Scientist: The target is a flavodoxin family protein from Planctomycetota, possibly one domain of it: MKIGRGHWSGWILLCLMGWTTLIAAAEPSANAASDAPQAQVLIVYYSLQGNTQQMAEAVAEGVARVDGVTARLRRVEDCTREDLQAADGLILGCPTYFASIPGTMKLAMDDWNWKWKVDFTNKVGGAFATGGGQTGGKEHTVISLLLFMLSNRMIVAGPLYESVERGTEWGEMGSSAMTGPLDPGVSDGQRDAARRLGERIARLTRKMKDAP

The starting design is a 73-residue minibinder: GRKKTITIYIGLDDDGDLLIRAEFYDEFDLPMDDVDMGVFESLLLSALSKVYSDPDREDLVGDFVAFTLEYES

Here is the predicted structure of the unmutated complex.
């Protein structure tokens, strides 16, 4: 195992040699859309009981706070190949079923690569999950979503440790919400954490899209 | 064996936000199999552990550490 160090600015420039080629081949429109948002962040979620939907809506609110970024919110069943292709950033969310990604969500994600042939390379990624217990697999679910992104060559962004005294659930790699067996719903603190996730991904996505 | 490389870039952006990117090389450009996925997951966990345990990780603002594993399968 070799260990090296470098600057993200230098790494981004190397990626832009490939991105510049793709942009030139796609020829940006010279139409009257000069005031259009410069970056798109797609939020795709699976939700059966509404808790994950509330988290996804809060994520989208967070994205929308960032100037120059458009939030697109989709249920996984409604997400199209075109939605994924257009996204500069992608945030995935789902409940935790048996410590993992629900089968419906996982089948869709498989199809995005194998069937739809979406190229996720260098899209910015983030993840969130809901679950019934504090340690009941929400973290494994978030990590599983991030592993999908990393294996598809995405740039994954997540928080460093956030203090519990800031009123948020502790999520090292993404946002999560504990809903419990009585299902009290998603708290204001959990929605706040989701908004911060959305804001963070949106700022990074804009920065990546604007890089020289 | 067939030569393969996995690199994990992990660090902080200019705002101090965690960034991770993985790069995969296969000598014959074949897709990852279950062995490759296991190697990737082990390397990722090792990289995360080293960065999170580093008391000077805030010195990575704008920078990354690259963890590269060359292997044959």
């Amino acid at each position: 195992m070799k260990i090296g160090r470098g600057h993200w600015s230098g790494w981004i420039l190397l990626c832009l040699m490939g991105w510049t080629t793709l942009i030139a081949a796609a020829e940006p429109s010279a139409n009257a859309a000069s005031d259009a948002p410069q970056a798109q962040v797609l939020i795709v979620y699976y939700s059966l009981q509404g808790n994950t939907q509330q988290m996804a809506e809060a994520v989208a609110e967070g994205v929308a706070r960032v100037d120059g970024v458009t939030a697109r919110l989709r249920r996984v069943e409604d997400c199209t190949r075109e939605d994924l292709q257009a996204a500069d950033g992608l945030i995935l969310g789902c409940p935790t079923y048996f410590a993992s990604i629900p089968g419906t969500m996982k089948l869709a994600m498989d199809d995005w690569n194998w069937k739809w042939k979406v190229d996720f390379t260098n899209k910015v990624g983030g993840a969130f999950a809901t679950g019934g217990g504090q340690t009941g697999g929400k973290e494994h679910t978030v990590i599983s979503l991030l592993l999908f992104m990393l294996s598809n060559r995405m740039i994954v962004a997540g928080p460093l440790y956030e203090s519990v005294e800031r009123g948020t659930e502790w999520g090292e790699m993404g946002s999560s919400a504990m809903t419990g067996p009585l299902d009290p719903g998603v708290s204001d603190g959990q929605r706040d954490a989701a908004r911060r996730l959305g804001e963070r991904i949106a700022r990074l996505t804009r920065k990546m899209k604007d890089a020289p | 064996g067939r030569k393969k490389t996995i690199t994990i870039y992990i660090g902080l952006d200019d705002d101090g936000d965690l960034l991770i990117r993985a790069e995969f090389y296969d000598e014959f450009d074949l897709p990852m199999d279950d062995v490759d996925m296991g190697v990737f997951e082990s390397l990722l966990l090792s990289a995360l552990s080293k960065v999170y345990s580093d008391p000077d990780r805030e010195d990575l603002v704008g920078d990354f550490v690259a963890f590269t594993l060359e292997y044959e399968s």

Where does it sit?

Colleague: Binder strand 3 pairs with the target's N-terminal stretch, K2 to W8, and strand 2 pairs with target V156 and G158. Binder helix 1 lies against target L147, L150 and S151, while an acidic binder turn faces target R200 and K207. All the structures and effects here are a model's predictions, plausible but not verified by measurement. Each candidate is compared with the template, the best design so far.

Scientist: What does M32S do, in a binder loop?

Colleague: It is expected to leave affinity about unchanged, so the template stays. M32 has no consistent target contact, whereas S32 makes a backbone hydrogen bond to target R153, and binder D33 gains a salt bridge to that arginine. Salt bridges from binder D15 to target K207 and binder E70 to target K2 disappear, perhaps offsetting the gain.

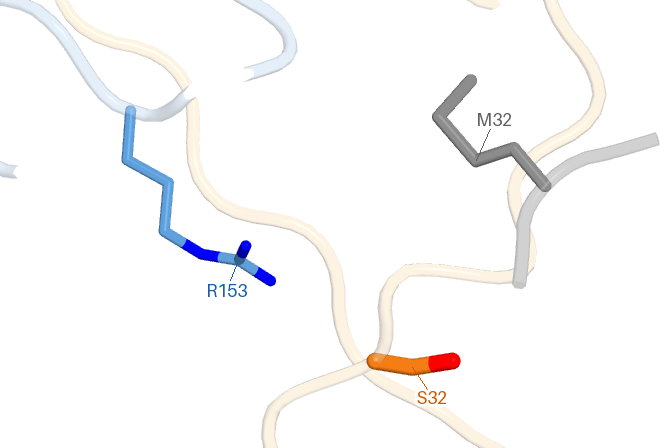
M32S near target R153, with the old side chain gray, the new one orange and target residues blue. Throughout, dashed lines are the polar contacts of just the one model drawn; the discussion ignores those that don't recur across predictions.

Scientist: And A66P, in strand 3?

Colleague: That candidate underperforms in silico and is dropped. A66 shares a backbone hydrogen bond with target G4; with proline, the model cannot place the binder reliably. Proline lacks an amide hydrogen and restricts the backbone, so it probably disturbs the strand pairing.

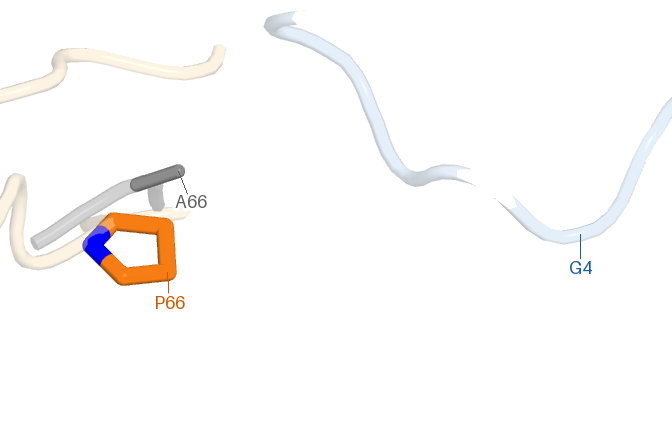
A66P beside target G4.

Scientist: How does F64H fare, on the same strand?

Colleague: It is expected to reduce affinity sharply, and we keep the template. F64 hydrogen-bonds to the backbone of target G6 and nestles against G6, H7, W8 and W11. The histidine version has no trustworthy pose. A smaller, more polar ring likely suits this aromatic patch poorly.

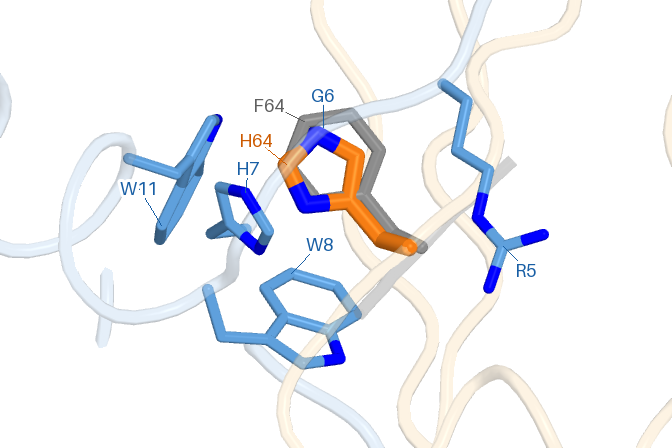
F64H laid onto the earlier pose, with target R5, G6, H7, W8 and W11.

Scientist: What about D14E, in the acidic turn?

Colleague: It performs on a par with the template in silico and isn't kept. D14 only grazes target K207, while the longer glutamate reaches it to form a salt bridge. The bridge from binder E70 to target K2 is lost, and there is no net benefit.

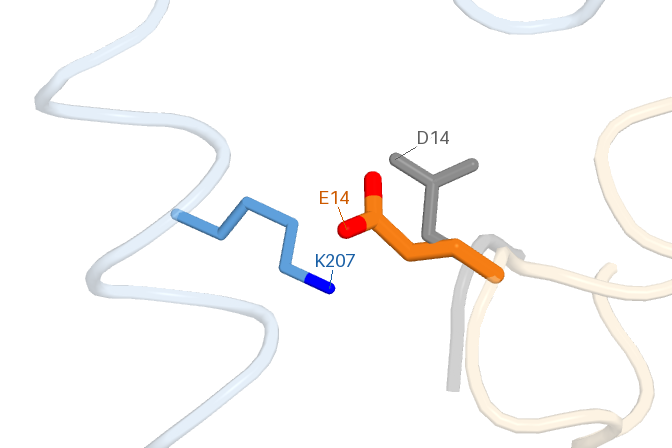
D14E near target K207.

Scientist: Suppose we make E70F, in strand 3.

Colleague: A large drop in affinity is expected, so it is discarded. Phenylalanine cannot reproduce E70's salt bridge to target K2, and no dependable pose emerges. Yet M32S and D14E lose that bridge harmlessly, so its loss doesn't explain the result. The bulky hydrophobic ring itself may be the problem.

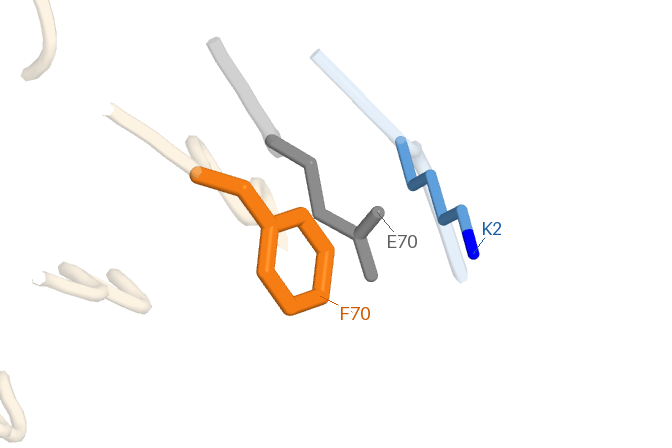
E70F beside target K2.

Scientist: What comes of A22G, in strand 2?

Colleague: It underperforms the template in silico and is set aside. A22 merely brushes target L150 and R153, yet glycine leaves the binder's placement uncertain. Such light contacts explain little; glycine's flexibility may loosen the strand.

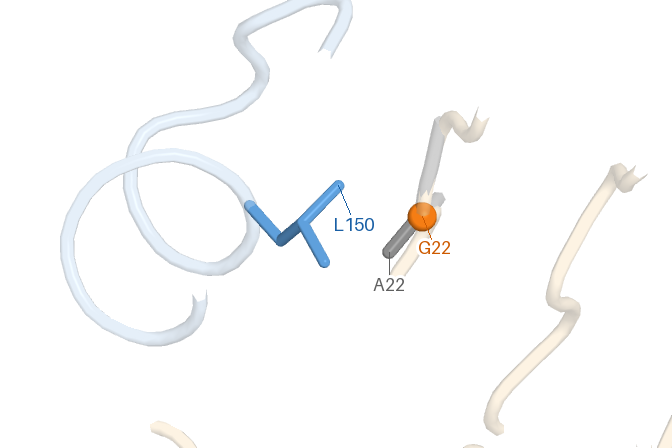
A22G near target L150.

Scientist: And I20K, nearby?

Colleague: This mutation is expected to reduce affinity greatly, so the template stands. I20 rests on target L150 and pairs its backbone with V156. With lysine, the model finds no convincing arrangement, probably because a charge would be buried among hydrophobic side chains.

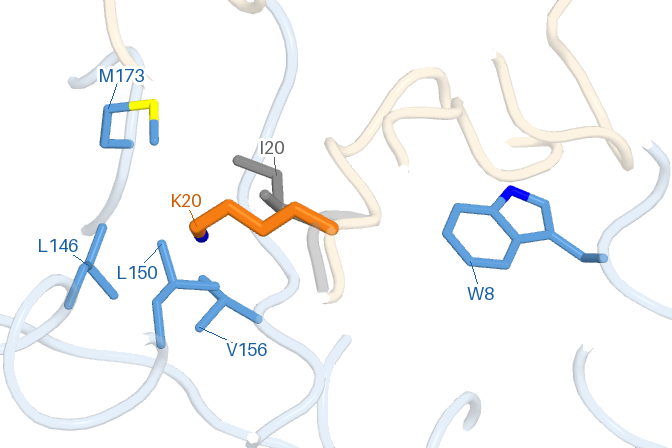
I20K laid onto the earlier pose, with target W8, L146, L150, V156 and M173.

Scientist: How about D15E, back in the turn?

Colleague: Expected affinity stays about level, and it isn't adopted. D15 forms a salt bridge with target K207, whereas E15 only skims R203. Binder E70 also loses its bridge to target K2. Neither pairing seems essential.

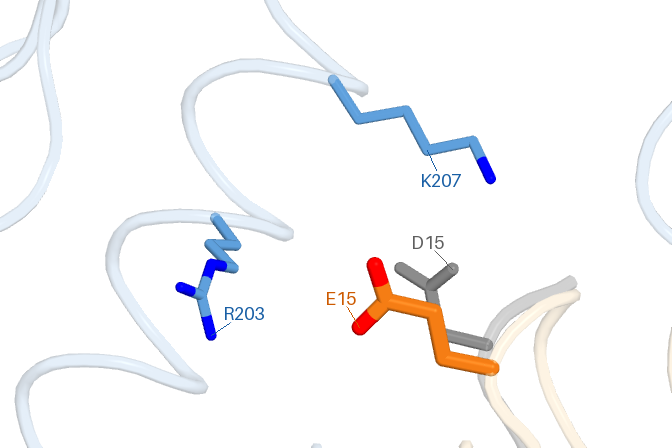
D15E near target R203 and K207.

Scientist: What happens with K50L, in helix 1?

Colleague: In silico it matches the template, which stays. Lysine and leucine both make only glancing contact with target M1, so the added hydrophobicity apparently finds little to cover. Binder E70's bridge to target K2 again drops out.

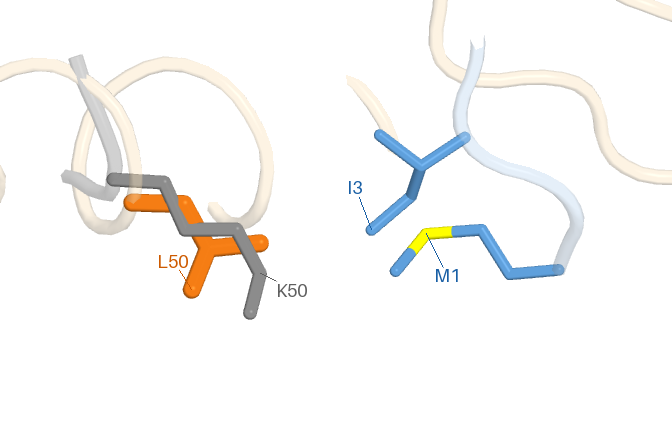
K50L near target M1 and I3.

Scientist: What does D13T do, in strand 1?

Colleague: It outperforms in silico and becomes the template. D13 lightly touches target W8 and L204, while T13 has no persistent target contact. Binder L19 gains packing on target I155, but target W8 loses its packing with binder Y9 and its hydrogen bonds to the backbones of L12 and D63. The contacts don't clearly explain the gain. Removing a charge near hydrophobic residues may help, as may threonine's preference for strands.

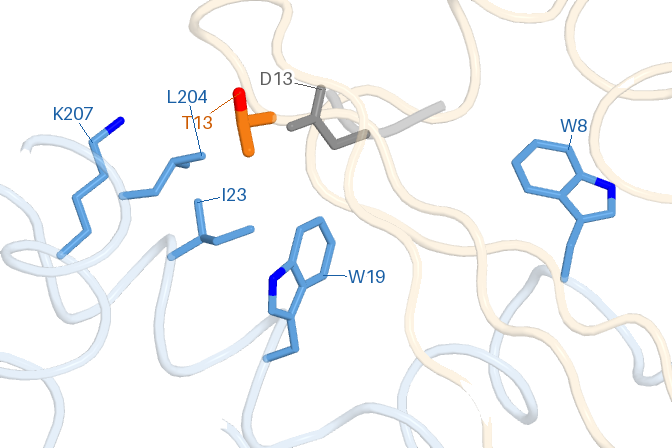
D13T with target W8, W19, I23, L204 and K207.

Scientist: And F40L, in helix 1?

Colleague: Affinity is expected to be greatly enhanced, and the template now carries F40L along with D13T. F40 lies against target L147, L150 and S151; leucine keeps L147 and S151. Although binder F24 also loses touch with target L150, new packing appears between binder L18 and target M173, binder V35 and target S151, and binder L44 and target L147. The smaller side chain plausibly lets its neighbours settle closer while keeping the patch hydrophobic.

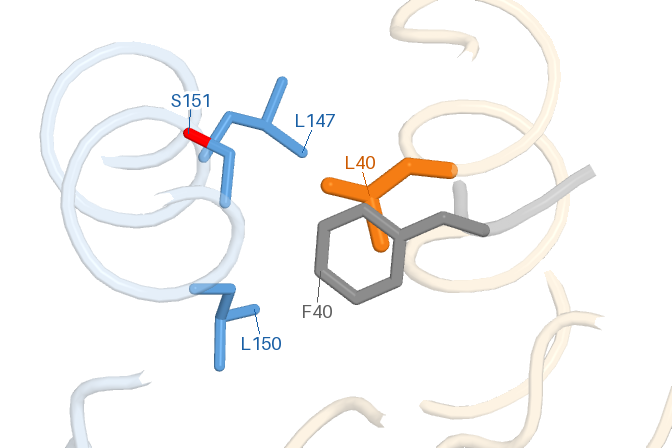
F40L against target L147, L150 and S151.

Scientist: What about A66M, in strand 3?

Colleague: It comes out even in silico, so alanine stays. The backbone hydrogen bond to target G4 is no longer seen, and methionine just grazes G4 and R5. That suggests proline's penalty here comes from distorting the strand more than from losing this bond.

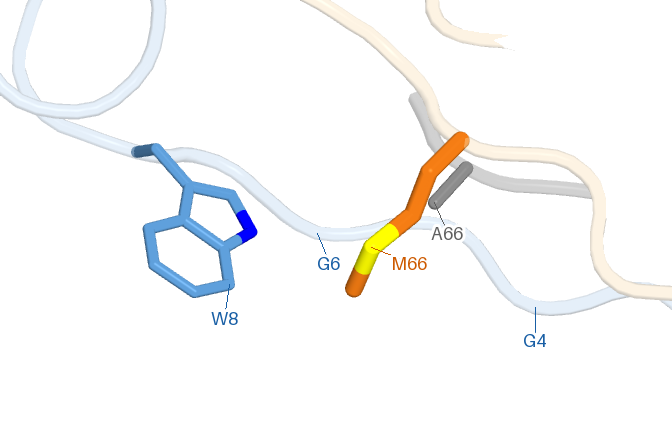
A66M near target G4, G6 and W8.

Scientist: How does D15E fare on this template?

Colleague: Again, no real change in affinity is expected, and it isn't kept. Here D15 forms salt bridges with target R203 and K207, while E15 retains only K207. Binder K50 gains packing on target I3, and binder L69 on target M1. Either acid seems acceptable at this position.

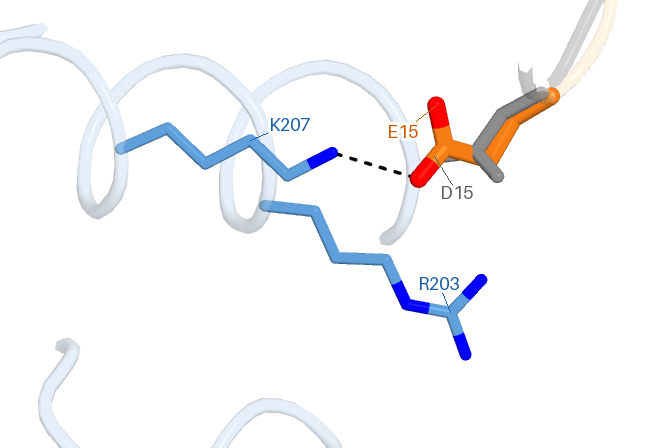
D15E on the updated template, with target R203 and K207.

Scientist: And L40P, in helix 1?

Colleague: It underperforms badly in silico, so leucine remains. L40 sits against target L147 and S151, but the proline candidate has no reliable pose. Unlike phenylalanine or leucine, proline interrupts a helix's backbone hydrogen bonding, which probably deforms this packing surface.

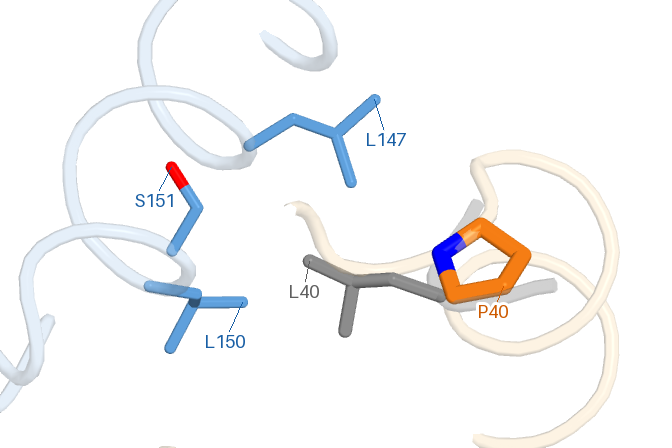
L40P laid onto the earlier pose, with target L147, L150 and S151.

Scientist: What comes of G16L, at the start of strand 2?

Colleague: It is expected to enhance affinity, and it joins D13T and F40L in the template. Leucine preserves glycine's backbone hydrogen bond with target L160 and adds packing against Y161. Binder K50 also gains contact with target I3, and binder D63 packs against target H7. The likely benefit is covering an aromatic surface that glycine cannot reach, with the strand pairing intact.

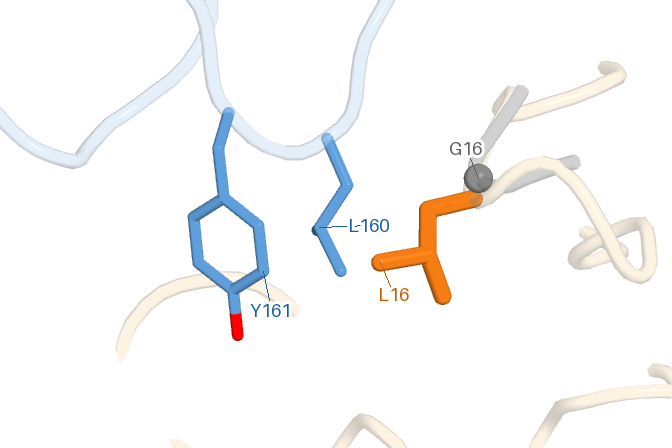
G16L beside target L160 and Y161.

Scientist: What about D17R, next door?

Colleague: A steep reduction in affinity is expected, so the template is unchanged. D17 lies against target R200 and L204 and forms salt bridges with R200 and R203. Arginine still touches R200, but sets positive charge against positive charge, and the binder shifts. Binder A66 gains a backbone hydrogen bond to target G6, while binder D15 loses its bridge to target R203, binder L16 its bond to target L160, and binder L19 its packing on target I155. Repulsion probably drives the rearrangement.

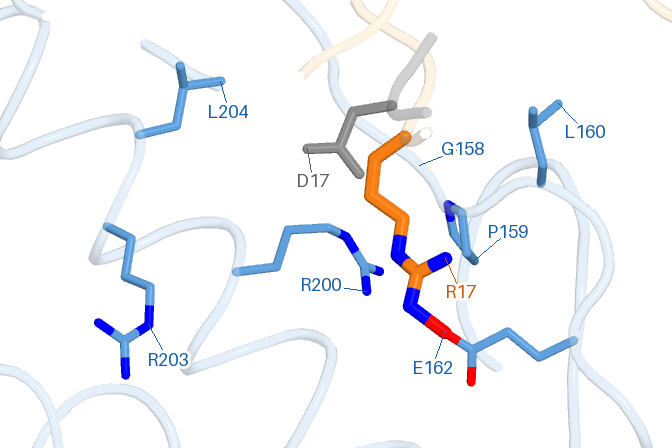
D17R with target G158, P159, L160, E162, R200, R203 and L204.

Scientist: And L19K, further along that strand?

Colleague: This candidate heavily underperforms in silico and is not kept. L19 fits against target I155, A157 and L204, and with lysine the model cannot settle on a pose. As with I20K, the likely cost is putting a charge in a hydrophobic site.

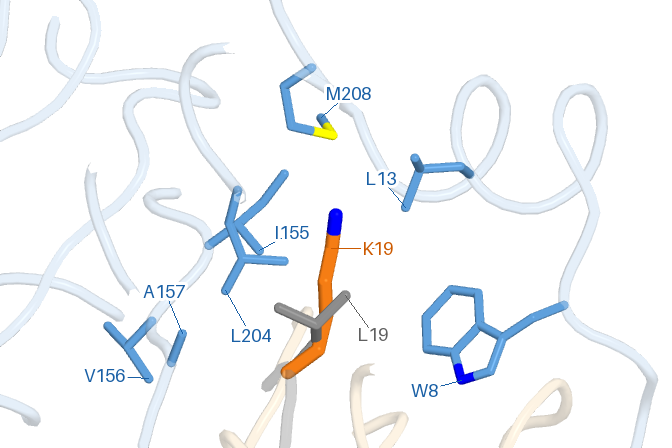
L19K laid onto the earlier pose, with target W8, L13, I155, V156, A157, L204 and M208.

Scientist: Which design is best overall?

Colleague: The one carrying D13T, G16L and F40L, which far outperforms the start in silico and has a confidently predicted interface: GRKKTITIYIGLTDDLDLLIRAEFYDEFDLPMDDVDMGVLESLLLSALSKVYSDPDREDLVGDFVAFTLEYES

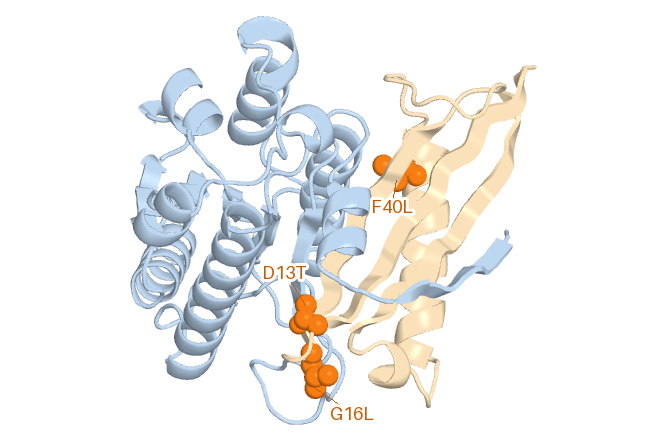
The whole final complex, with the target pale blue, the binder pale orange and the side chains that differ from the start as orange spheres.

Scientist: So what does this target want from a binder?

Colleague: The predictions favor backbone pairing along two stretches: binder strand 2 with target V156, G158 and L160, and strand 3 with target K2, G4, G6 and W8. They favor hydrophobic side chains along those strands: binder L16 against target Y161, L19 against target I155, A157 and L204, I20 against target L150, and F64 against target G6 and H7. On the binder's helix, leucine at 40 suits target L147 and S151 better than phenylalanine does.

For polar positions, they favor an acid at binder 17, facing target R200 and R203, and threonine over aspartate at 13. Either acid serves at 14 and 15, and the substitutions at 32 and 50 make little difference. They disfavor positive charge at binder 17, 19 or 20, proline at 40 or 66, glycine at 22, histidine at 64 and phenylalanine at 70.